Designing a nanobody against a small regulatory protein

The target is a small regulatory protein, possibly one domain of a larger chain, and the binder is a nanobody, a single antibody domain.

Target sequence: MYFHSETSNRMLKQINSFPESGNVRIKNVAQFLSVSEATVWRRAKDPDFPKPIKLTPRITIFDAQEIRNWVDSKRNVR

Starting binder: QVQLQESGGGLVQAGGSLRLSCTTSGLTSLITQLSWFRQAPGEEREFVGAIDVADGSTDYADSVKGRFTISRDNAKNTFYLQMNSLKTEDTAVYYCAARARDPSNPHIYLGYWGQGTQVTVSS

Folding the sequences together gives this model.
């Protein structure tokens, strides 16, 4: 059974595949946060979540560093 | 620091109109978006709409599209929520919220909230 190996691989893939900086699409953000794209859109309404950037009416991106900082802020809340 | 103060709430009959104001003060140049939320008793806070500070584009919840309009007075650091064709289900405390950049780290957003203003729509 690859249960422990599968979990470790998923975490490593998320760390290695999600950039430290630069532009990412909503699919990448959803994968990184382990949530649906619909959930990412709902979170994006929150004022402390990174602001979506519309490059064109059909293309929306996020800043990868902002997403990582948001995750860190949620993990380290005291 | 950003401070927000809502005003303009009150009692209005169904079908009526009301305009809410959100006055901003402090480090207002850091605000990137102004949003409105509402909360009815016993319910979770609900997104109503938002306006982007840079380009003025707006986004609205489906339940209020066509009835509510967000606007801004650049000179007064004030944002408005114009509510038309009000329904009893619009009864709630309305909050404005600002998405602002952290002055020490531009890769961090901070959320600021007003105290809320009561809107009551009677049938």
């Amino acid at each position: 059974m690859y249960f422990h190996s599968e979990t470790s691989n998923r975490m490593l893939k998320q760390i290695n595949s999600f950039p430290e900086s630069g532009n990412v699409r909503i699919k990448n953000v959803a994968q990184f946060l382990s949530v649906s794209e619909a959930t990412v859109w709902r979170r994006a309404k929150d004022p402390d979540f990174p602001k979506p950037i519309k490059l064109t009416p059909r293309i929306t991106i996020f800043d990868a560093q902002e997403i990582r900082n948001w995750v860190d802020s949620k993990r380290n809340v005291r | 620091q950003v401070q927000l103060q809502e005003s303009g709430g009150g009692l209005v009959q169904a079908g009526g109109s009301l305009r809410l104001s959100c006055t901003t003060s402090g480090l207002t140049s850091l605000i990137t978006q102004l949003s409105w939320f509402r909360q009815a008793p016993g319910e979770e806070r609900e997104f109503v709409g938002a306006i982007d500070v840079a380009d003025g584009s707006t986004d609205y919840a489906d339940s209020v599209k066509g009835r509510f309009t967000i606007s801004r007075d650049n000179a007064k650091n004030t944002f408005y929520l114009q509510m038309n064709s009000l329904k009893t289900e619009d009864t709630a405390v309305y909050y404005c919220a600002a998405r602002a950049r952290d002055p020490s780290n531009p890769h961090i957003y901070l959320g600021y909230w007003g105290q809320g203003t009561q809107v009551t729509v009677s049938s």

The target's site spans a helix bearing Ala44 and Lys45, a loop from Asp46 to Lys51, and a helix bearing Gln65, Glu66, Asn69 and Ser73. Numbering runs sequentially along each chain, without an antibody scheme. However plausible they seem, the structures and binding effects here are computed, not measured. Every mutation is made in the binder, on the running best, which begins as the starting design.

Candidate 1. The backbone of Thr32, in the binder's CDR1 loop, hydrogen-bonds to target Lys51. Say we engineer Thr32Val: gain, loss, or no real change in predicted binding? Result: No real change, so the running best stays. Val32 only grazes Lys51, and binder His107 loses a hydrogen bond to target Gln65. New contacts, from binder Gln33 to Lys51 and binder Phe37 to target Lys45, may compensate.

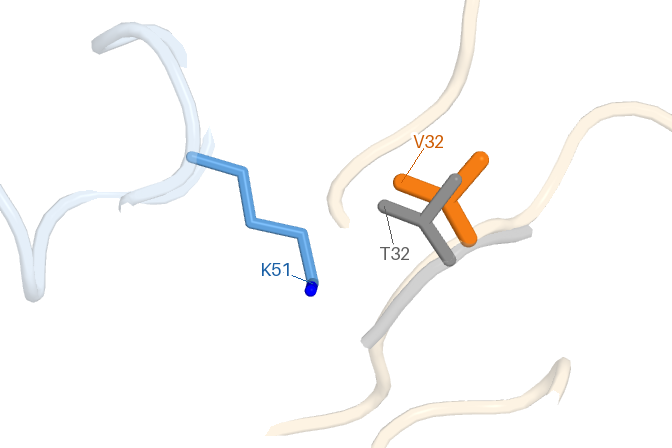
Thr32Val beside target Lys51, with the old side chain gray, the new one orange and target residues blue. Only one of the repeated predictions is pictured each time, with dashes for its possible hydrogen bonds; the text goes by what most predictions agree on, which may be fewer bonds.

Candidate 2. In CDR3, Tyr109 rests against target Asp48, Pro50, Lys51 and Glu66, while Gly111 brushes Pro47 and Asp48. How would binding shift with Tyr109His and Gly111Lys? Result: It is predicted to weaken sharply, and both are dropped. The complex cannot be modelled reliably. Histidine may cover the patch less well, or lysine may crowd the target loop.

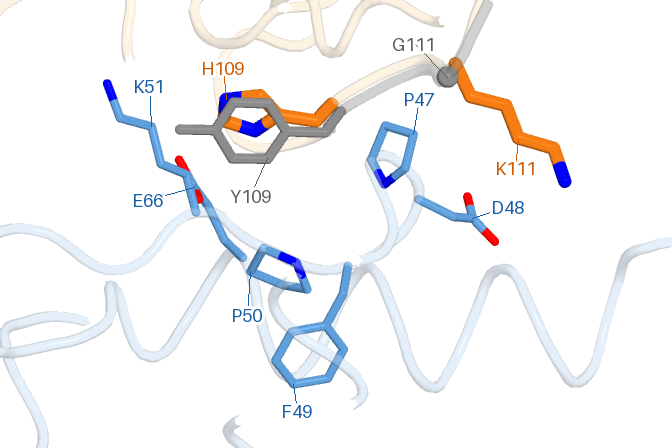
Tyr109His and Gly111Lys with target Pro47 to Lys51 and Glu66.

Candidate 3. Thr32 and CDR2's Asp52 both engage target Lys51, the latter through a salt bridge, while CDR3's Ala97 and Ala98 skim Pro47. If you try Thr32Val, Asp52Asn, Ala97Leu and Ala98Ser, what do you anticipate? Result: A steep predicted decline, with no dependable binding geometry, so none is kept. Thr32Val is tolerated alone, which casts suspicion on the lost charge or the larger side chains near Pro47.

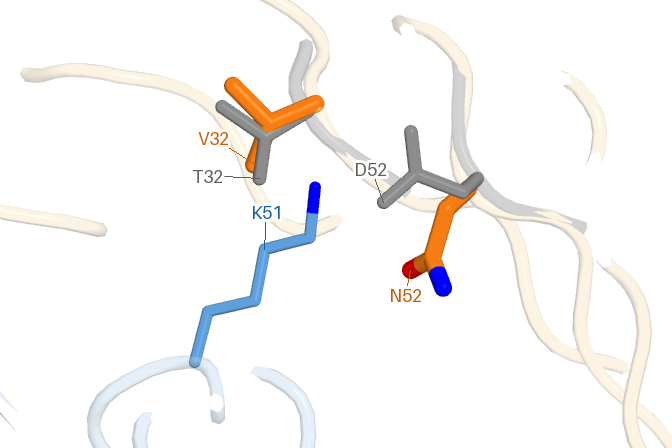
Thr32Val and Asp52Asn near target Lys51, overlaid on the earlier design's pose.

Candidate 4. In CDR3, Arg99 hydrogen-bonds to the backbone of target Ala44, Asp46 and Phe49 and lies against Pro47 and Lys51. Tyr109 covers its patch around Pro50, Leu110 grazes Pro47, and CDR1's Thr32 bonds to Lys51. Do Thr32Asn, Arg99Phe, Tyr109Arg and Leu110Tyr leave binding unchanged? Result: No, predicted binding falls far, and the set is discarded. No clear placement emerges. Phenylalanine cannot make arginine's side-chain hydrogen bonds, though any of these mutations could contribute.

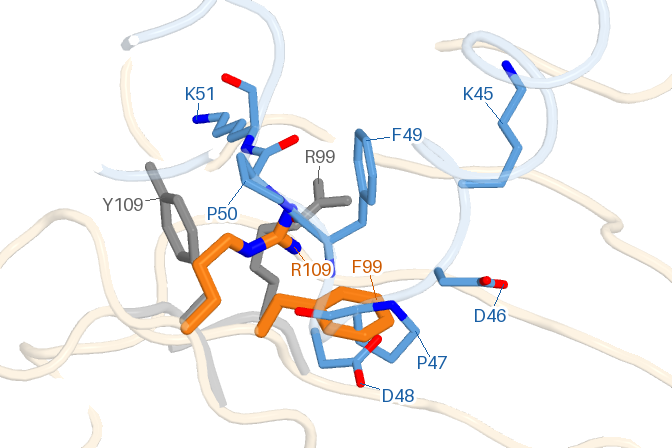
Tyr109Arg and Arg99Phe near target Lys45 to Lys51, overlaid on the earlier design's pose.

Candidate 5. Asp59 in CDR2 forms a salt bridge with target Lys45, as does Arg101 in CDR3 with Glu66; Ala98 and Arg99 face the loop around Pro47. Does a variant with Asp59Trp, Ala98Tyr, Arg99Phe and Arg101Gln outperform the running best? Result: No, it is predicted to underperform badly and is set aside. Its position on the target is uncertain. Removing these charge pairs along with Arg99's hydrogen bonds plausibly costs too much, but the effects cannot be separated.

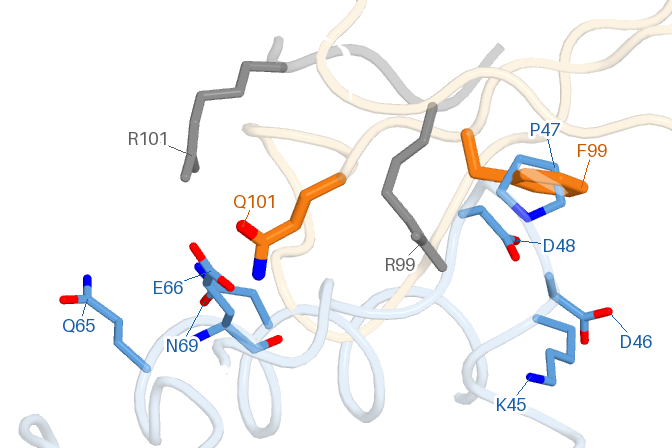
Arg99Phe and Arg101Gln near target Lys45 to Asp48, Gln65, Glu66 and Asn69, overlaid on the earlier design's pose.

Candidate 6. Leu30 in CDR1 has no lasting target contact. His107 in CDR3 touches and hydrogen-bonds to target Gln65, and its backbone bonds to Asn69. Say we introduce Leu30Gly and His107Trp: gain, loss, or no real change? Result: A predicted gain, making this the running best. Trp107 gives up those hydrogen bonds and lies across Gln65, Glu66 and Asn69. Its broad ring may suit the helix surface, although Gly30, still out of contact, could help by altering CDR1's shape.

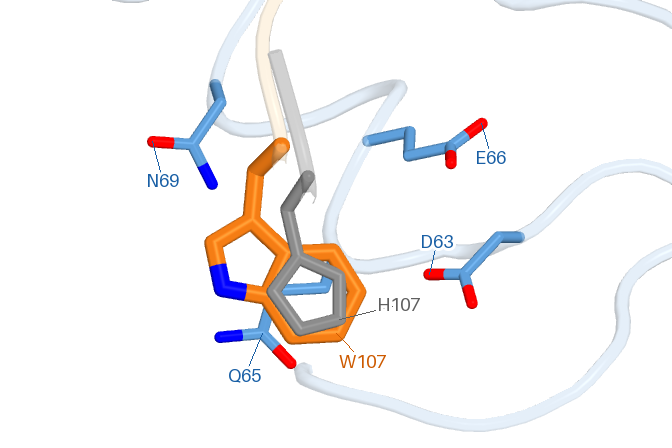
His107Trp with target Asp63, Gln65, Glu66 and Asn69.

Candidate 7. Thr32 now only grazes target Lys51, Asp52 pairs with that lysine, CDR2's Ser57 has no steady partner, and Trp107 lies on the helix. How would binding shift with Thr32Val, Asp52Glu, Ser57Gly and Trp107His? Result: It would probably not shift, and the running best stands. Glu52 keeps the salt bridge, Val32 and Gly57 contribute little contact, and His107 recovers its hydrogen bonds. That histidine fares comparably here cautions against crediting tryptophan alone for the previous gain.

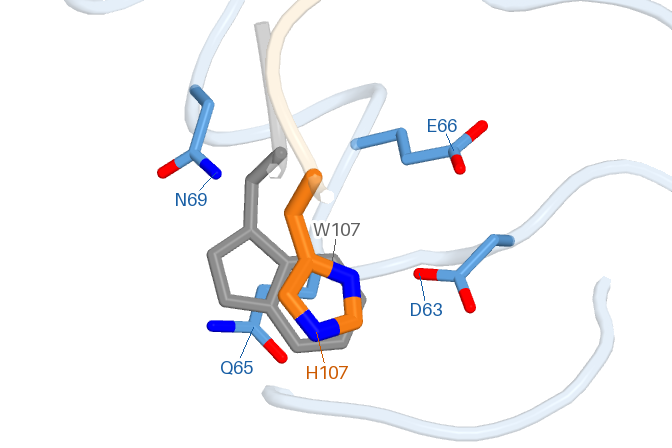
Trp107His with target Asp63, Gln65, Glu66 and Asn69.

Candidate 8. Ile108 in CDR3 sits against target Asn69. If you try Ile108Leu, what do you anticipate? Result: A predicted improvement, which is carried forward. Leu108 reaches Ser73 as well as Asn69, and binder Asn105 gains a hydrogen bond to Asn69, while Trp107 loses touch with Glu66. Leucine branches farther from the backbone than isoleucine, which may let it settle better along the helix.

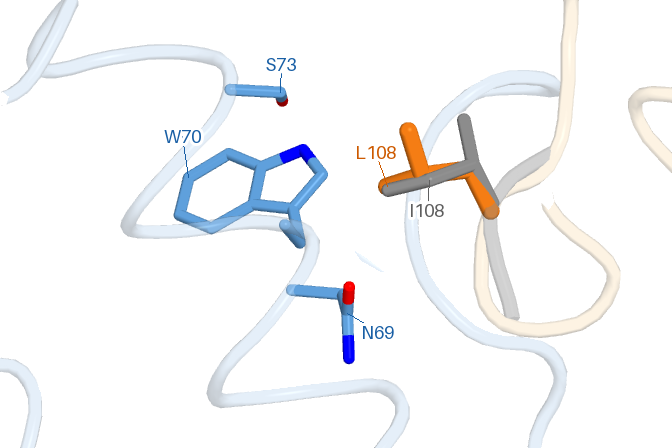
Ile108Leu with target Asn69, Trp70 and Ser73.

Candidate 9. Thr32 and Gln33 in CDR1 brush target Lys51, Asp52 forms a salt bridge with it, and CDR3's Ala100 has no regular contact. Do Thr32Leu, Gln33Glu, Asp52Gln and Ala100Val leave binding unchanged? Result: No, predicted binding goes up, and all four join the running best. Glu33 takes over the salt bridge, Gln52 only skims Lys51, and Leu32 and Val100 make no lasting contact. Binder Arg99 trades its backbone bond to target Ala44 for one to Pro47, and Tyr109 leaves Lys51. Position 33 may present the negative charge better, though that change is not isolated.

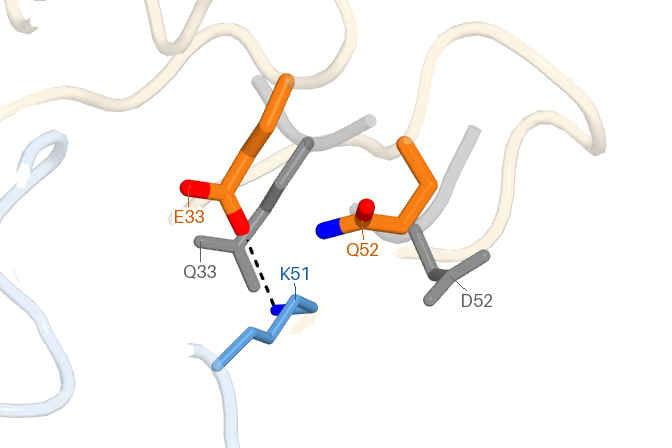
Gln33Glu and Asp52Gln beside target Lys51.

Candidate 10. Arg99 now hydrogen-bonds to the backbone of target Asp46, Pro47 and Phe49, and rests on Pro47. Does Arg99Trp outperform the running best? Result: No, it falls far short in the prediction, so arginine stays. No reliable complex is found. A rigid indole ring probably cannot reproduce the spread of hydrogen bonds that arginine offers the loop's carbonyl oxygens.

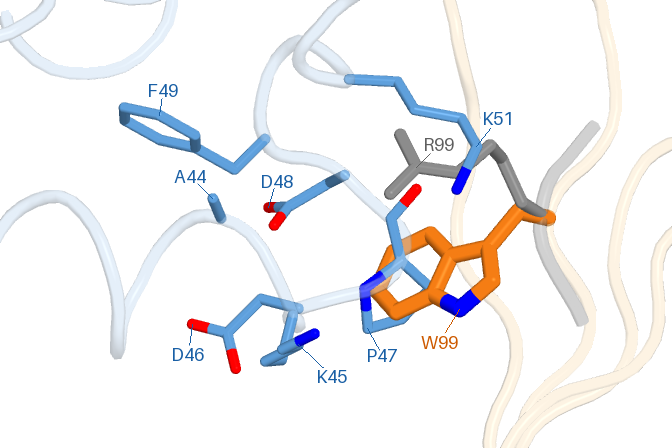
Arg99Trp near target Ala44 to Phe49 and Lys51, overlaid on the earlier design's pose.

Candidate 11. Ala97 sits against target Pro47, with Ala98 just touching it; Asn105 bonds to Asn69, and Leu108 contacts Asn69 and Ser73. Say we engineer Ala97Val, Ala98Asn, Asn105Tyr and Leu108Phe: gain, loss, or no real change? Result: A large predicted loss, and none is adopted. The binder's placement is unresolved. Every replacement is bulkier, so crowding at the target's loop or helix is a reasonable guess.

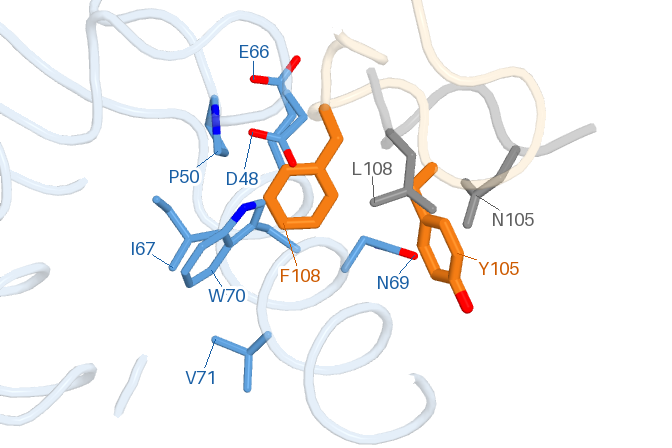
Leu108Phe and Asn105Tyr near target Glu66, Asn69 and Trp70, overlaid on the earlier design's pose.

Candidate 12. Ala97, at the base of CDR3, meets target Pro47 with just a methyl group. How would binding shift with Ala97Tyr alone? Result: It is expected to weaken greatly, so alanine remains. The model yields no trustworthy arrangement. There is probably too little room for a ring, a reading consistent with the poor showing of the candidates containing Leu97 or Val97.

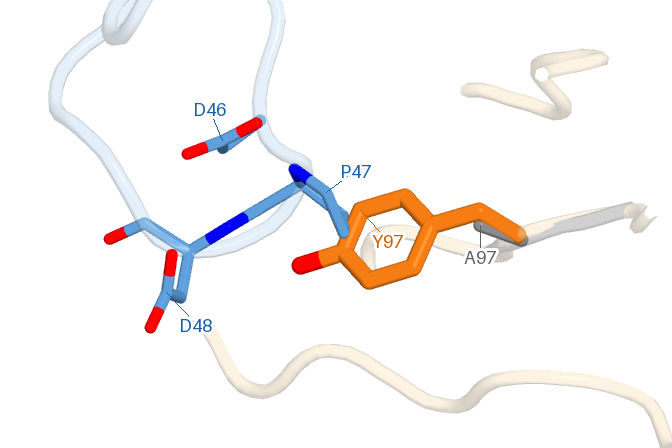
Ala97Tyr near target Asp46, Pro47 and Asp48, overlaid on the earlier design's pose.

Candidate 13. Glu33 pairs with target Lys51, and Ala98 and Leu110 graze Pro47. Tyr109 contacts Asp48, Pro50 and Glu66, hydrogen-bonding to the last. If you try Glu33Ser, Ala98Ser, Tyr109Ile and Leu110Phe, what do you anticipate? Result: A severe predicted decline, without a settled binding geometry, so the running best holds. Losing Lys51's acidic partner or the ring at 109 could explain it, as could crowding near Pro47.

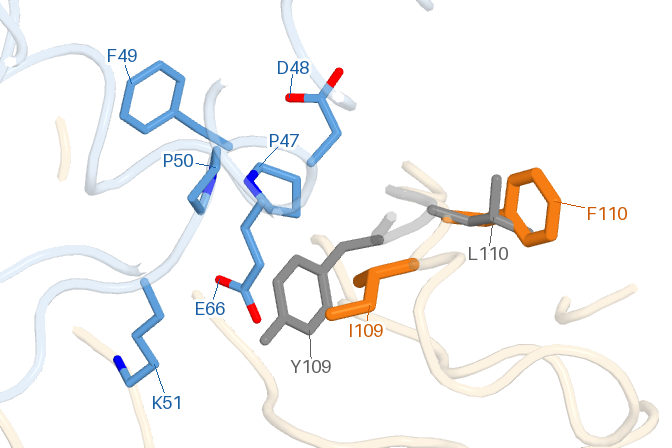
Tyr109Ile and Leu110Phe near target Pro47 to Lys51 and Glu66, overlaid on the earlier design's pose.

Candidate 14. Arg99 still bonds to the backbone of target Asp46, Pro47 and Phe49. Does Arg99Lys leave binding unchanged? Result: No, computed binding drops heavily, and arginine is retained. The variant cannot be placed with confidence. Lysine keeps the positive charge, so the likely requirement is arginine's flat guanidinium group, able to donate hydrogen bonds in several directions. That also fits the results with tryptophan and phenylalanine.

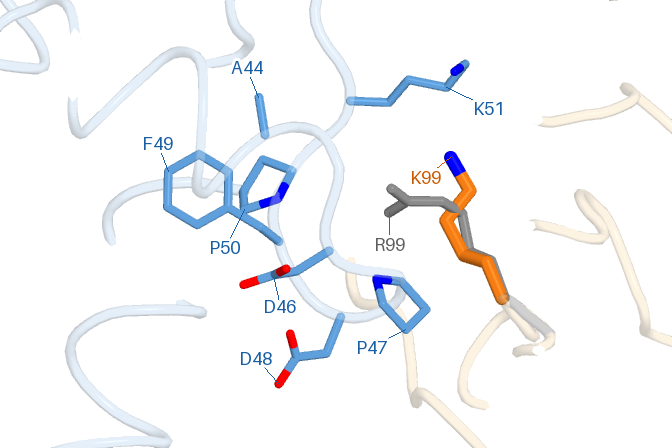
Arg99Lys near target Ala44 and Asp46 to Lys51, overlaid on the earlier design's pose.

Candidate 15. Asn105 in CDR3 hydrogen-bonds to target Asn69. Does Asn105Leu outperform the running best? Result: No, it is predicted to underperform and is not kept. Leu105 makes no steady contact with the target. It is similar in size but lacks the amide, so the lost hydrogen bond is the likely cost.

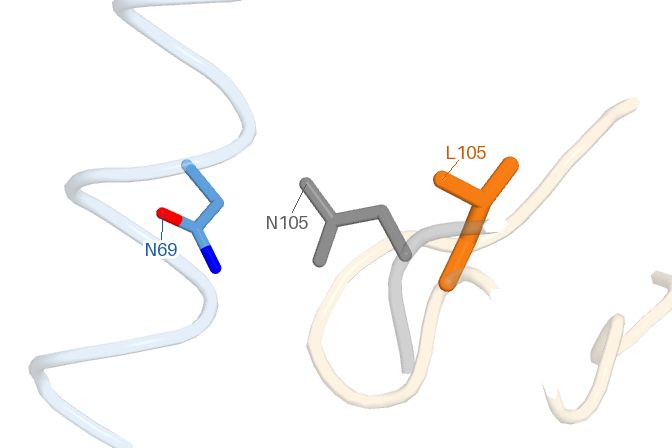
Asn105Leu beside target Asn69.

Candidate 16. Tyr109 lies against target Asp48, Pro50 and Glu66 and hydrogen-bonds to Glu66. Say we engineer Tyr109Phe: gain, loss, or no real change? Result: No real change is predicted, and tyrosine stays. Phe109 keeps only the Asp48 contact. The hydroxyl therefore seems dispensable, though the contacts do not explain why the reduced packing costs so little.

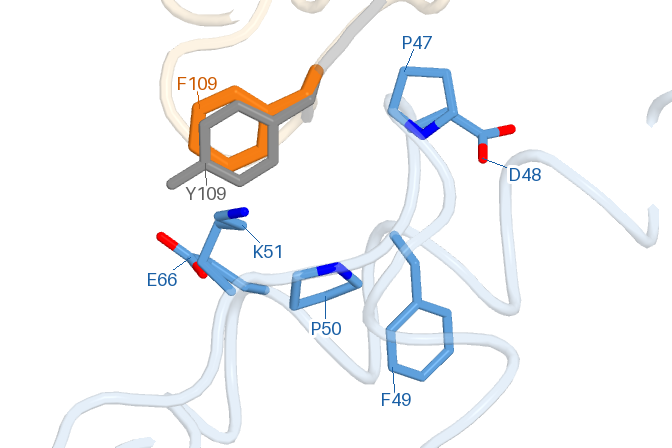
Tyr109Phe with target Pro47 to Lys51 and Glu66.

The overall best is candidate 9, carrying Leu30Gly, Thr32Leu, Gln33Glu, Asp52Gln, Ala100Val, His107Trp and Ile108Leu. It is predicted to bind far better than the starting design, with moderate confidence in the modelled interface.

Final binder: QVQLQESGGGLVQAGGSLRLSCTTSGLTSGILELSWFRQAPGEEREFVGAIQVADGSTDYADSVKGRFTISRDNAKNTFYLQMNSLKTEDTAVYYCAARVRDPSNPWLYLGYWGQGTQVTVSS

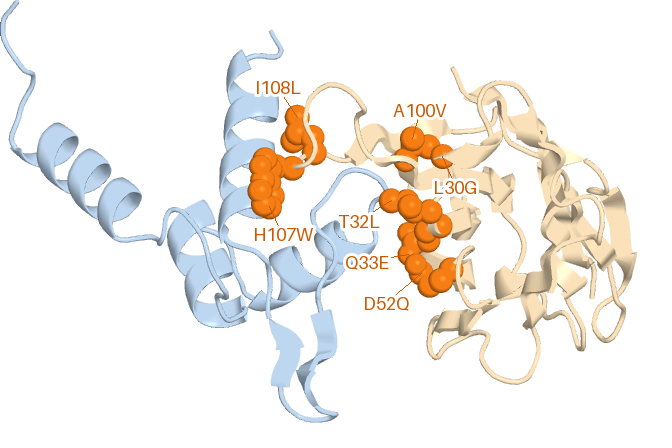
The final complex, with the target pale blue, the binder pale orange and side chains that differ from the start as orange spheres.

What does this target want? At its loop, the predictions favor arginine at binder position 99 to hydrogen-bond to the backbone, and a small alanine at 97 against Pro47. Along its Asn69 helix, they favor leucine at 108 and a hydrogen-bonding asparagine at 105. Tyrosine or phenylalanine serves at 109, and tryptophan or histidine appears workable at 107.

The best model also pairs charges: binder Glu33 with target Lys51, Asp59 with Lys45, and Arg101 with Glu66, although none is tested alone. The binder's framework residues Phe37, Phe47 and Trp113, never mutated, cover the target's Lys45 and Pro47.

The predictions argue against replacing Arg99, even with lysine, adding bulk at 97, or making 105 hydrophobic. More tentatively, since the evidence comes from combined mutations, they disfavor leaving target Lys51 without an acidic partner, giving up the six-membered ring at 109, or enlarging binder residues 98, 110 and 111 beside the target's Pro47.